Student: The target is a DUF2147 domain-containing protein from Fulvitalea axinellae, possibly just one domain of it. Its sequence is MRNFLSVFFVLFASVSFAGNPKSKGIAGQWDIKGQNYTAIYQMDAYRGKYYGRLIEYTQAGKTIKGGKEDYFISDVQKSKGGGFIGKFYTPDGKEHKFTLTWKSDTELEAKIDIGGKISVEQWTKRK

The starting minibinder is SSDSFLGALLAVMLRMNEAYREALREIEEAGSEDIEEAKEQLKEQFKKMFEELKNALMEADERAQ

Backbone model:
């Protein structure tokens, strides 16, 4: 069982070296593009996870502003594939699967599974 | 399409959250003796209303498929 210590050391060294490839966080604001709407989400880092707040929603030229407590995305963590996994919350207190996949340095594709229905959004980092 | 469903859901979430905050403010301003019970009843009412709207949106989207 001395090989257990060797495997553990290799994993520790791999984590250290993996820090050289740019490991991107997702904190900040994102422009959201849906089929017939746009939105802005704020992703906040907290205790090693990310939480998303709905800043605004726009459809047909009409904008609805979100409040400071309008969080709807929670517990977002890095996945082993280089993207993220987390939860989409709805006001009825239910949790739904949420994934993010990098499409480029500044673009993510979001997939949200609500009741078996997969919805897709394109996220572009704001600056 | 699935983007239409999520878009409608986000709009409902924002409008219901606004209405919920407004109703909470009214309960607090009324100063009822059972303010905490009134808030809990409001919370449960809004959760039920949202669940019904979400299910209606899902049903409408399924028909559009």
């Amino acid at each position: 069982m001395r090989n257990f210590l060797s495997v553990f050391f290799v994993l520790f060294a791999s984590v250290s070296f993996a820090g050289n490839p740019k490991s991107k966080g997702i904190a900040g604001q994102w422009d959201i593009k849906g089929q017939n709407y746009t939105a802005i989400y704020q992703m906040d880092a907290y205790r090693g996870k990310y939480y998303g707040r709905l800043i605004e929603y726009t459809q047909a030229g009409k904008t609805i502003k979100g409040g400071k407590e309008d969080y709807f995305i929670s517990d977002v963590q890095k996945s082993k594939g280089g993207g993220f996994i987390g939860k989409f919350y709805t006001p009825d207190g239910k949790e739904h699967k949420f994934t993010l996949t990098w499409k480029s340095d500044t673009e993510l594709e979001a997939k949200i599974d609500i009741g078996g229905k997969i919805s897709v959004e394109q996220w572009t980092k704001r600056k | 399409s699935s983007d239409s469903f999520l878009g409608a859901l986000l709009a409902v979430m924002l409008r219901m959250n606004e209405a919920y905050r407004e109703a909470l403010r009214e309960i607090e301003e009324a100063g009822s003796e059972d303010i905490e019970e009134a808030k809990e009843q409001l919370k449960e009412q809004f959760k039920k209303m949202f669940e019904e709207l979400k299910n209606a949106l899902m049903e409408a989207d399924e028909r559009a498929q």

What is the site like?

Tutor: The target's strands present aromatic and aliphatic side chains, including Y37, L54, Y57, I64, F72, F88 and I114, bordered by loops carrying D70, P91 and D92. Both binder helices lie against it. All structures and binding effects here are inferred by computation rather than observed.

Student: Mutations are always in the binder, and each variant starts from the incumbent, the best design so far. K54, in helix 2, forms a salt bridge with the target's D92. Is the K54→Y variant predicted to bind less well than the starting design?

Tutor: No, far better, and it becomes the incumbent. Y54 packs against the target's I114, while in helix 1, M13 gains the target's T90 and L14 gains its Y57 and F72. Covering a hydrophobic side chain with a ring probably outweighs the salt bridge.

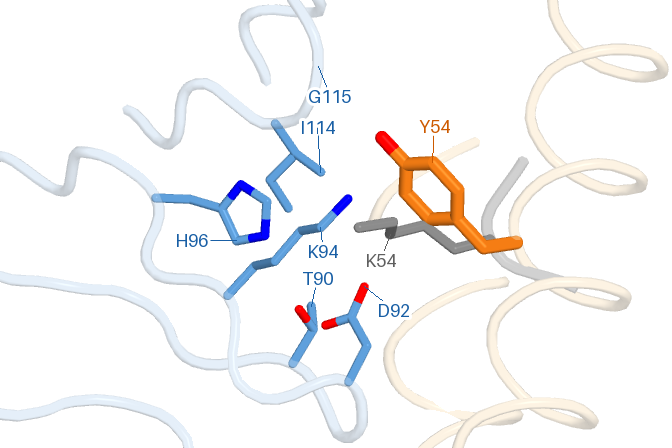
K54→Y near the target's D92 and I114, with the old side chain gray, the new one orange and target residues blue. In every panel, a dashed line is a polar contact in that particular model; the description keeps to bonds found in a majority of the models.

Student: In helix 2, K47 touches the target's D92, and F50 its T90, P91 and D92. Are K47→I and F50→L together predicted to make the binder stickier?

Tutor: No, much less sticky. The binder shifts, I47 has no lasting contact, and L50 keeps only P91. Reduced coverage of that loop may matter, but neither mutation can be blamed individually.

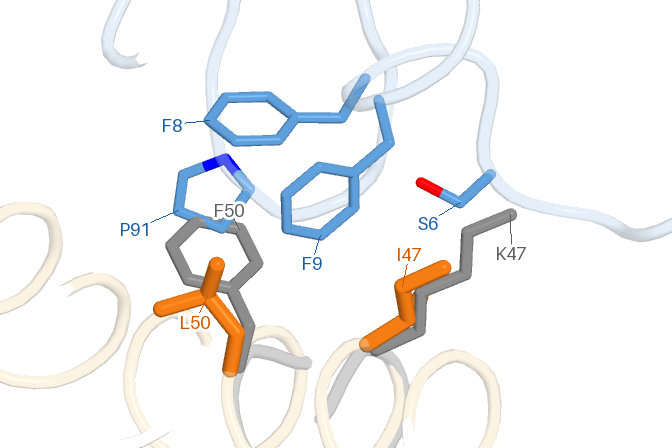
F50→L and K47→I with the target's P91, S6, F8 and F9, the old binder overlaid on the new pose.

Student: F5, in helix 1, rests on the target's I114 and K117. Is F5→Y with K47→E, again at the D92 contact, a predicted improvement?

Tutor: No, a large step backward, with no reliable placement of the binder. Glutamate could repel D92, or the added hydroxyl could fit poorly; this pair cannot tell us which.

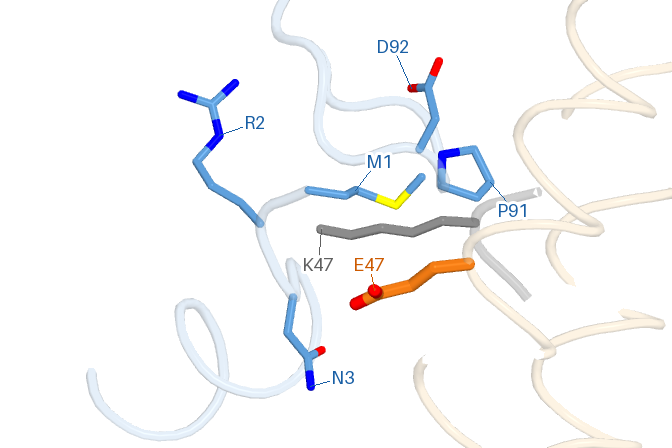
K47→E with the target's P91 and D92.

Student: L14 contacts the target's L54, Y57, I64, D70 and F72, while E51, in helix 2, grazes its D92. Should we expect looser binding after L14→I and E51→R?

Tutor: Yes, much looser. I14 loses D70 and F72, and the binder's L10 loses the target's L54. R51 pairs with D92 but sits near the target's positive K94. Isoleucine branches closer to the backbone and may fill the space poorly, though the mutations are not separated here.

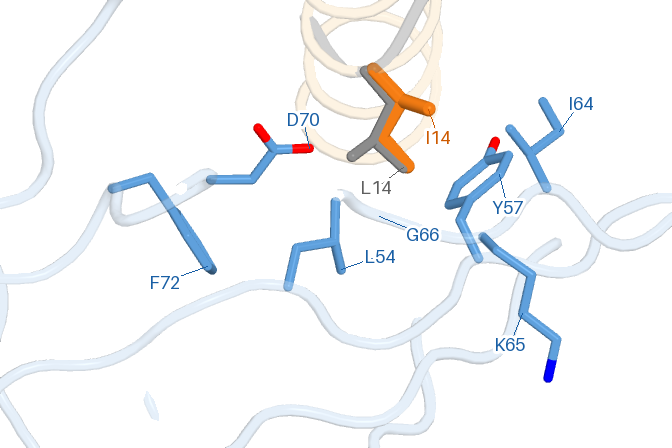
L14→I among the target's L54, Y57, I64, D70 and F72.

Student: M13 lies against the target's F72, F88, T90 and P91; the binder's loop residue S32 has no stable contact. Do M13→R and S32→G make a weaker predicted binder?

Tutor: Yes, far weaker, and no trustworthy pose emerges. Burying a charge among those rings is the likelier cause, although glycine could also loosen the loop.

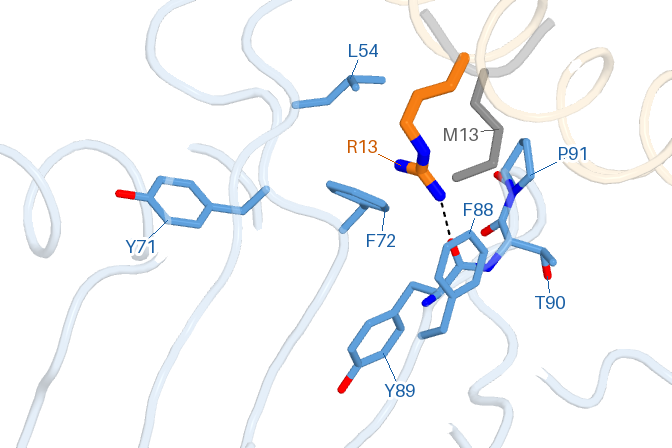
M13→R with the target's F72, F88, T90 and P91.

Student: D3, in the N-terminal loop, touches the target's Q35 and hydrogen-bonds to its V120 backbone. A11, in helix 1, touches its Y57. Is the variant with D3→P and A11→E predicted to bind less well than the incumbent?

Tutor: No, better, so both mutations join Y54 in the new incumbent. P3 packs on the target's Q59, and E11 spans Y57 and I64. The backbones of binder S1, S2 and S4 gain hydrogen bonds to Q59, N36 and Q35, respectively. Proline may organize the terminus while glutamate's longer chain adds packing, but the credit belongs to the pair.

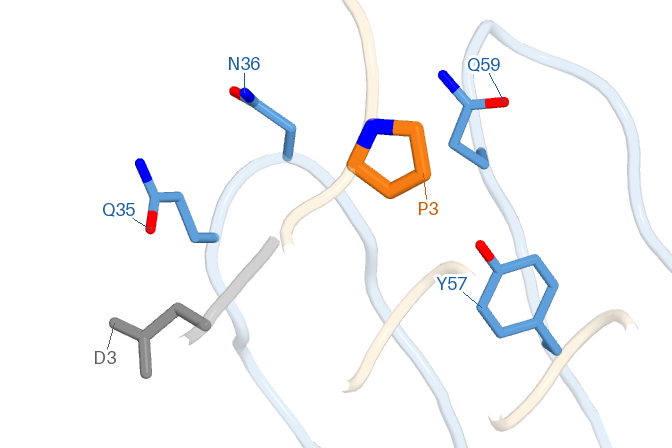
D3→P with the target's Q35, N36, Y57 and Q59, the old binder overlaid on the new pose.

Student: R15, in helix 1, leans on the target's I64, close to its like-charged K62. Is R15→L expected to make the binder stickier?

Tutor: No, about unchanged, so R15 stays. Leucine keeps the I64 contact. Any repulsion it relieves is probably small, perhaps screened by water.

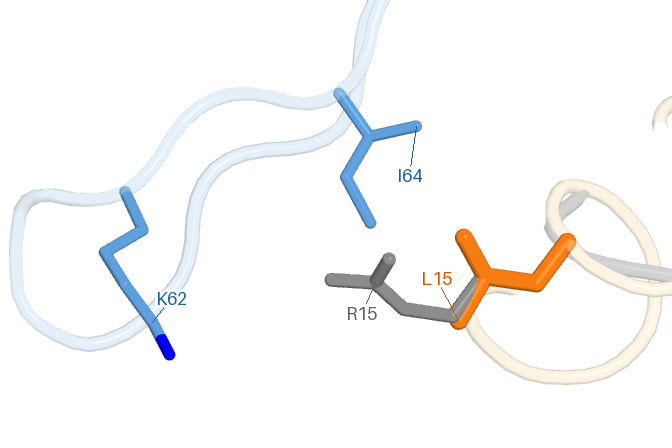
R15→L beside the target's K62 and I64.

Student: E51 only brushes the target's D92, and E62, late in helix 2, has no persistent contact. Are E51→A and E62→D a predicted improvement?

Tutor: No, roughly equal, and neither is kept. A51 makes no steady contact, the binder's K47 leaves D92, and D62 forms a salt bridge with the target's K117. These peripheral changes may be minor, or may cancel.

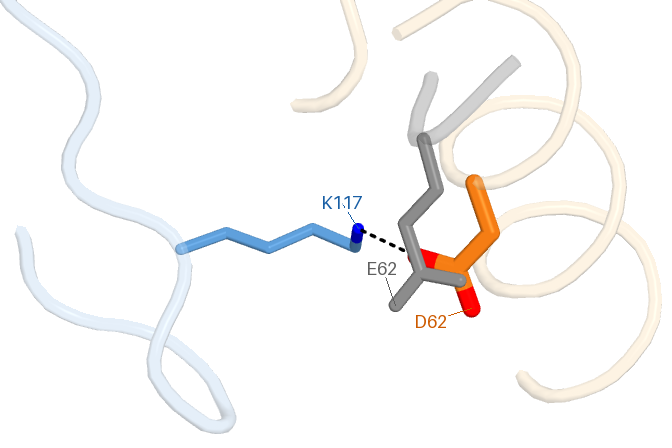
E62→D near the target's K117.

Student: M58, in helix 2, packs against the target's K117. Will modelled binding be less tight after M58→V?

Tutor: No, about as tight, and the incumbent stands. The shorter valine loses that contact, suggesting it contributes little.

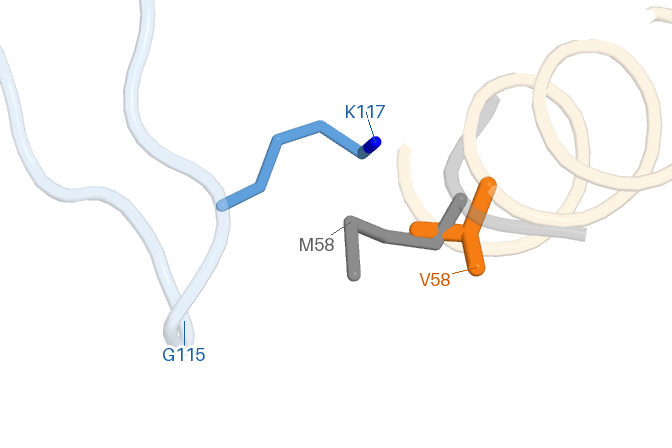
M58→V near the target's G115 and K117.

Student: F50 covers the target's T90, P91 and D92, and E62 has no regular partner. Do F50→R and E62→D weaken predicted binding?

Tutor: Not weaker, just equivalent, so neither is adopted. R50 packs on P91 and hydrogen-bonds to its backbone, while D62 again pairs with K117. The binder's L9 gains the target's F88 and P91, and K47 loses D92. A ring at 50 seems dispensable when other contacts compensate.

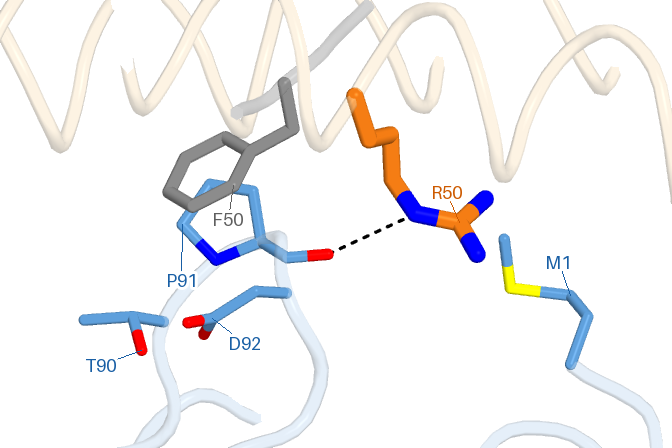
F50→R with the target's T90, P91 and D92.

Student: The backbone of S2, in the N-terminal loop, hydrogen-bonds to the target's N36. Is the S2→P variant predicted to bind less well?

Tutor: No, about as well, so S2 remains. The bond survives, and the binder's P3 gains the target's Y37. A backbone interaction plausibly has little need of serine's side chain.

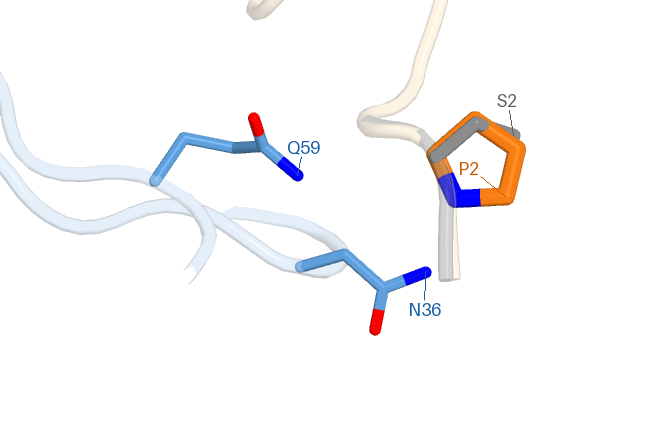
S2→P with the target's N36 and Q59.

Student: Now S2→P, at that N36 contact, comes with M49→L, at a helix 2 position without steady target contact. Is the binder likely to be stickier?

Tutor: No, predicted binding is similar, and both are set aside. P2 still bonds to N36 and L49 stays off the target, so the interface is much the same.

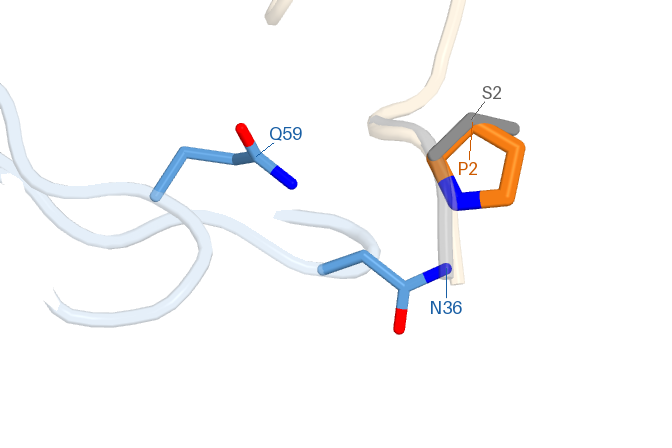
S2→P, from the paired variant, with the target's N36 and Q59.

Student: E62 makes no lasting contact in the incumbent. Is E62→D alone a predicted improvement?

Tutor: No, roughly equal, so it is not retained. D62 bridges to the target's K117, and the binder's L9 reaches the target's I114. The binder's D61 already pairs with K117, so another acid may be redundant.

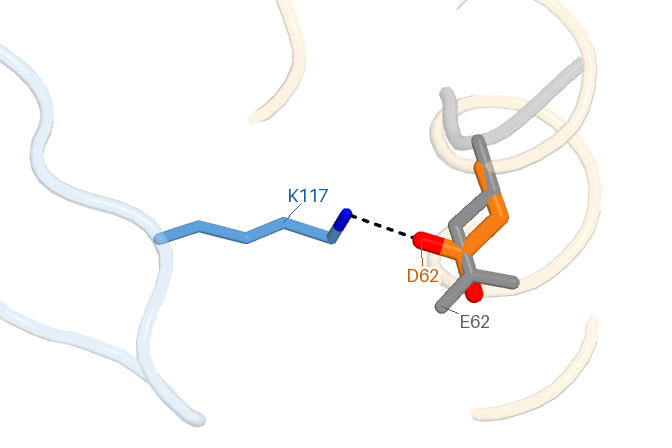
E62→D as a single mutation, beside the target's K117.

Student: Back to E51, which skims the target's D92. Is looser binding expected after E51→R alone?

Tutor: No, about equally tight, and E51 stays. R51 touches D92 without a salt bridge. This points to L14→I as the trouble in the earlier pair, although the incumbent has changed since.

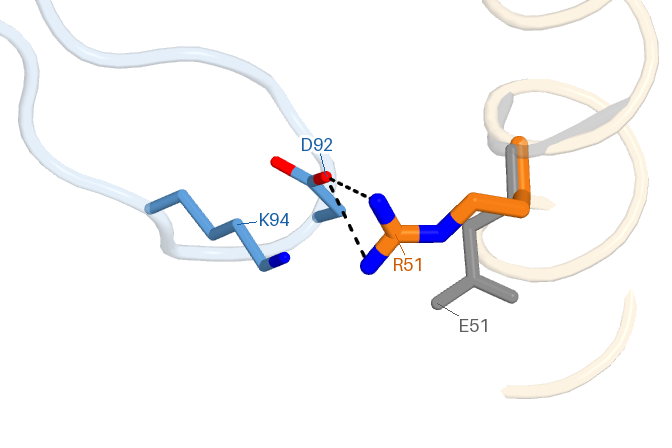
E51→R near the target's D92 and K94.

Student: A38, in helix 2, has no steady contact with the target. Does A38→R make a weaker predicted binder?

Tutor: Not weaker, just equivalent, and it is left out. Arginine finds no partner either, presumably being too far from the site.

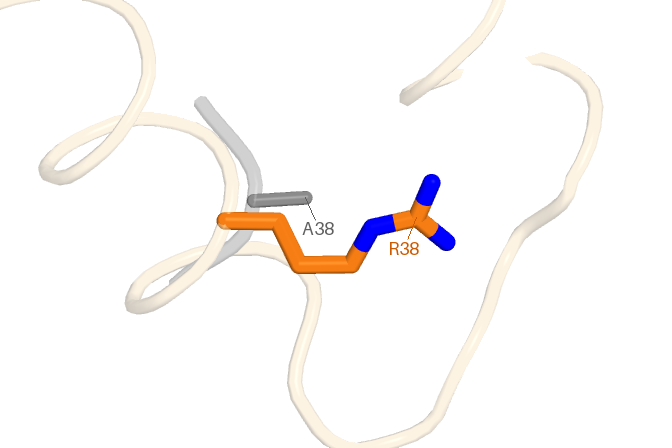
A38→R, with no target residue close enough to draw.

Student: R15 sits on the target's I64 near its K62, and S32 is off the interface. Is the variant with R15→I and S32→G predicted to bind less well?

Tutor: No, about as well, leaving the incumbent in place. I15 keeps I64, as leucine did, and G32 stays clear. Glycine's apparent harmlessness here strengthens the case against M13→R earlier.

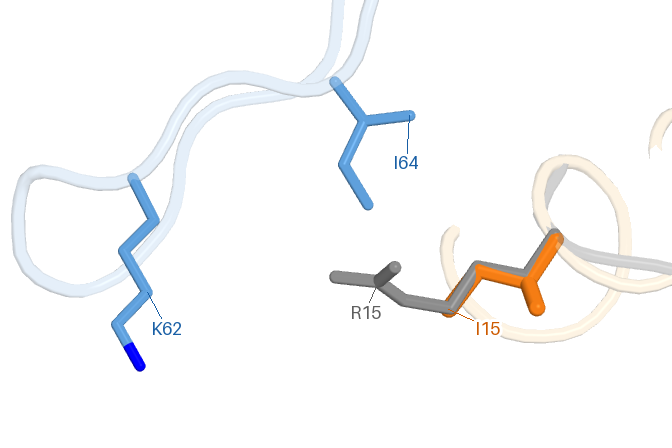
R15→I beside the target's K62 and I64.

Student: F5 packs against the target's I114 and K117. Is F5→Y alone expected to make the binder stickier?

Tutor: No, much less sticky. Y5 keeps both contacts, but the binder's S1 and P3 lose the target's Q59, and S4 loses its backbone bond to Q35. Accommodating the hydroxyl may displace the terminus, though the ring's own contacts do not show why. This mutation could account for the earlier loss alongside K47→E.

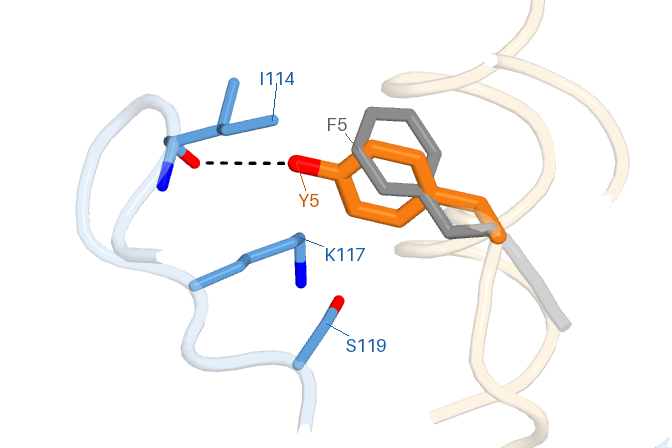
F5→Y with the target's I114, K117 and S119.

Student: In helix 1, G7's backbone hydrogen-bonds to the target's Y57, and in helix 2, K47 touches its D92. Are G7→L and K47→R a predicted improvement?

Tutor: No, a large step backward, without a dependable pose. Leucine probably crowds the place where glycine lets the helix approach Y57. K47→R preserves the charge but cannot be ruled out.

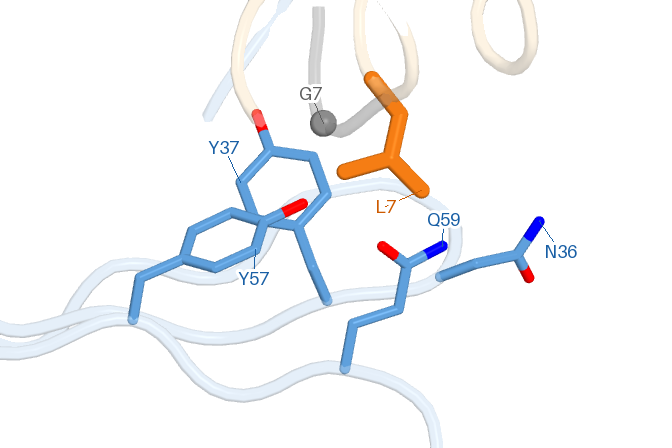
G7→L with the target's N36, Y37, Y57 and Q59.

Student: Which design is best overall?

Tutor: The one carrying D3→P, A11→E and K54→Y. It has a confidently modelled interface and is predicted to bind far better than the start. Its sequence is SSPSFLGALLEVMLRMNEAYREALREIEEAGSEDIEEAKEQLKEQFKKMFEELYNALMEADERAQ

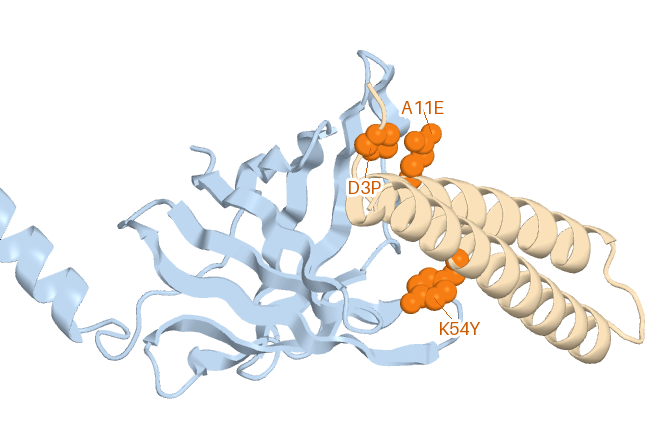
The whole final complex, with the target pale blue, the binder pale orange and side chains that differ from the start as orange spheres.

Student: What does this target want from a binder?

Tutor: The predictions favor a closely fitted hydrophobic face on helix 1: F5 against the target's I114 and K117, M13 over its F72 and F88, L14 among its L54, Y57, I64 and F72, and tiny G7 beside its Y57. Binder L6 and L10 extend that face, and N17 and R21 pair with the target's D70, though none of these was varied.

In helix 2, they favor tyrosine over lysine at 54, covering the target's I114. P3 and E11 are favored together, with the N-terminal backbone bonded to the target's Q35, N36 and Q59. Binder positions 2, 15, 38, 49, 51, 58 and 62 tolerate the replacements tried, and an extra peripheral salt bridge brings no clear predicted gain.

The clearest thing to avoid is tyrosine at 5. Bulk at 7, charge at 13 and isoleucine at 14 also look unfavorable, though that is inferred from paired mutations. Position 50 accepts arginine alongside D62, but leucine there fares badly alongside I47. Every replacement of K47 comes in a variant with much weaker predicted binding, always with another suspect, so keeping lysine is the cautious choice.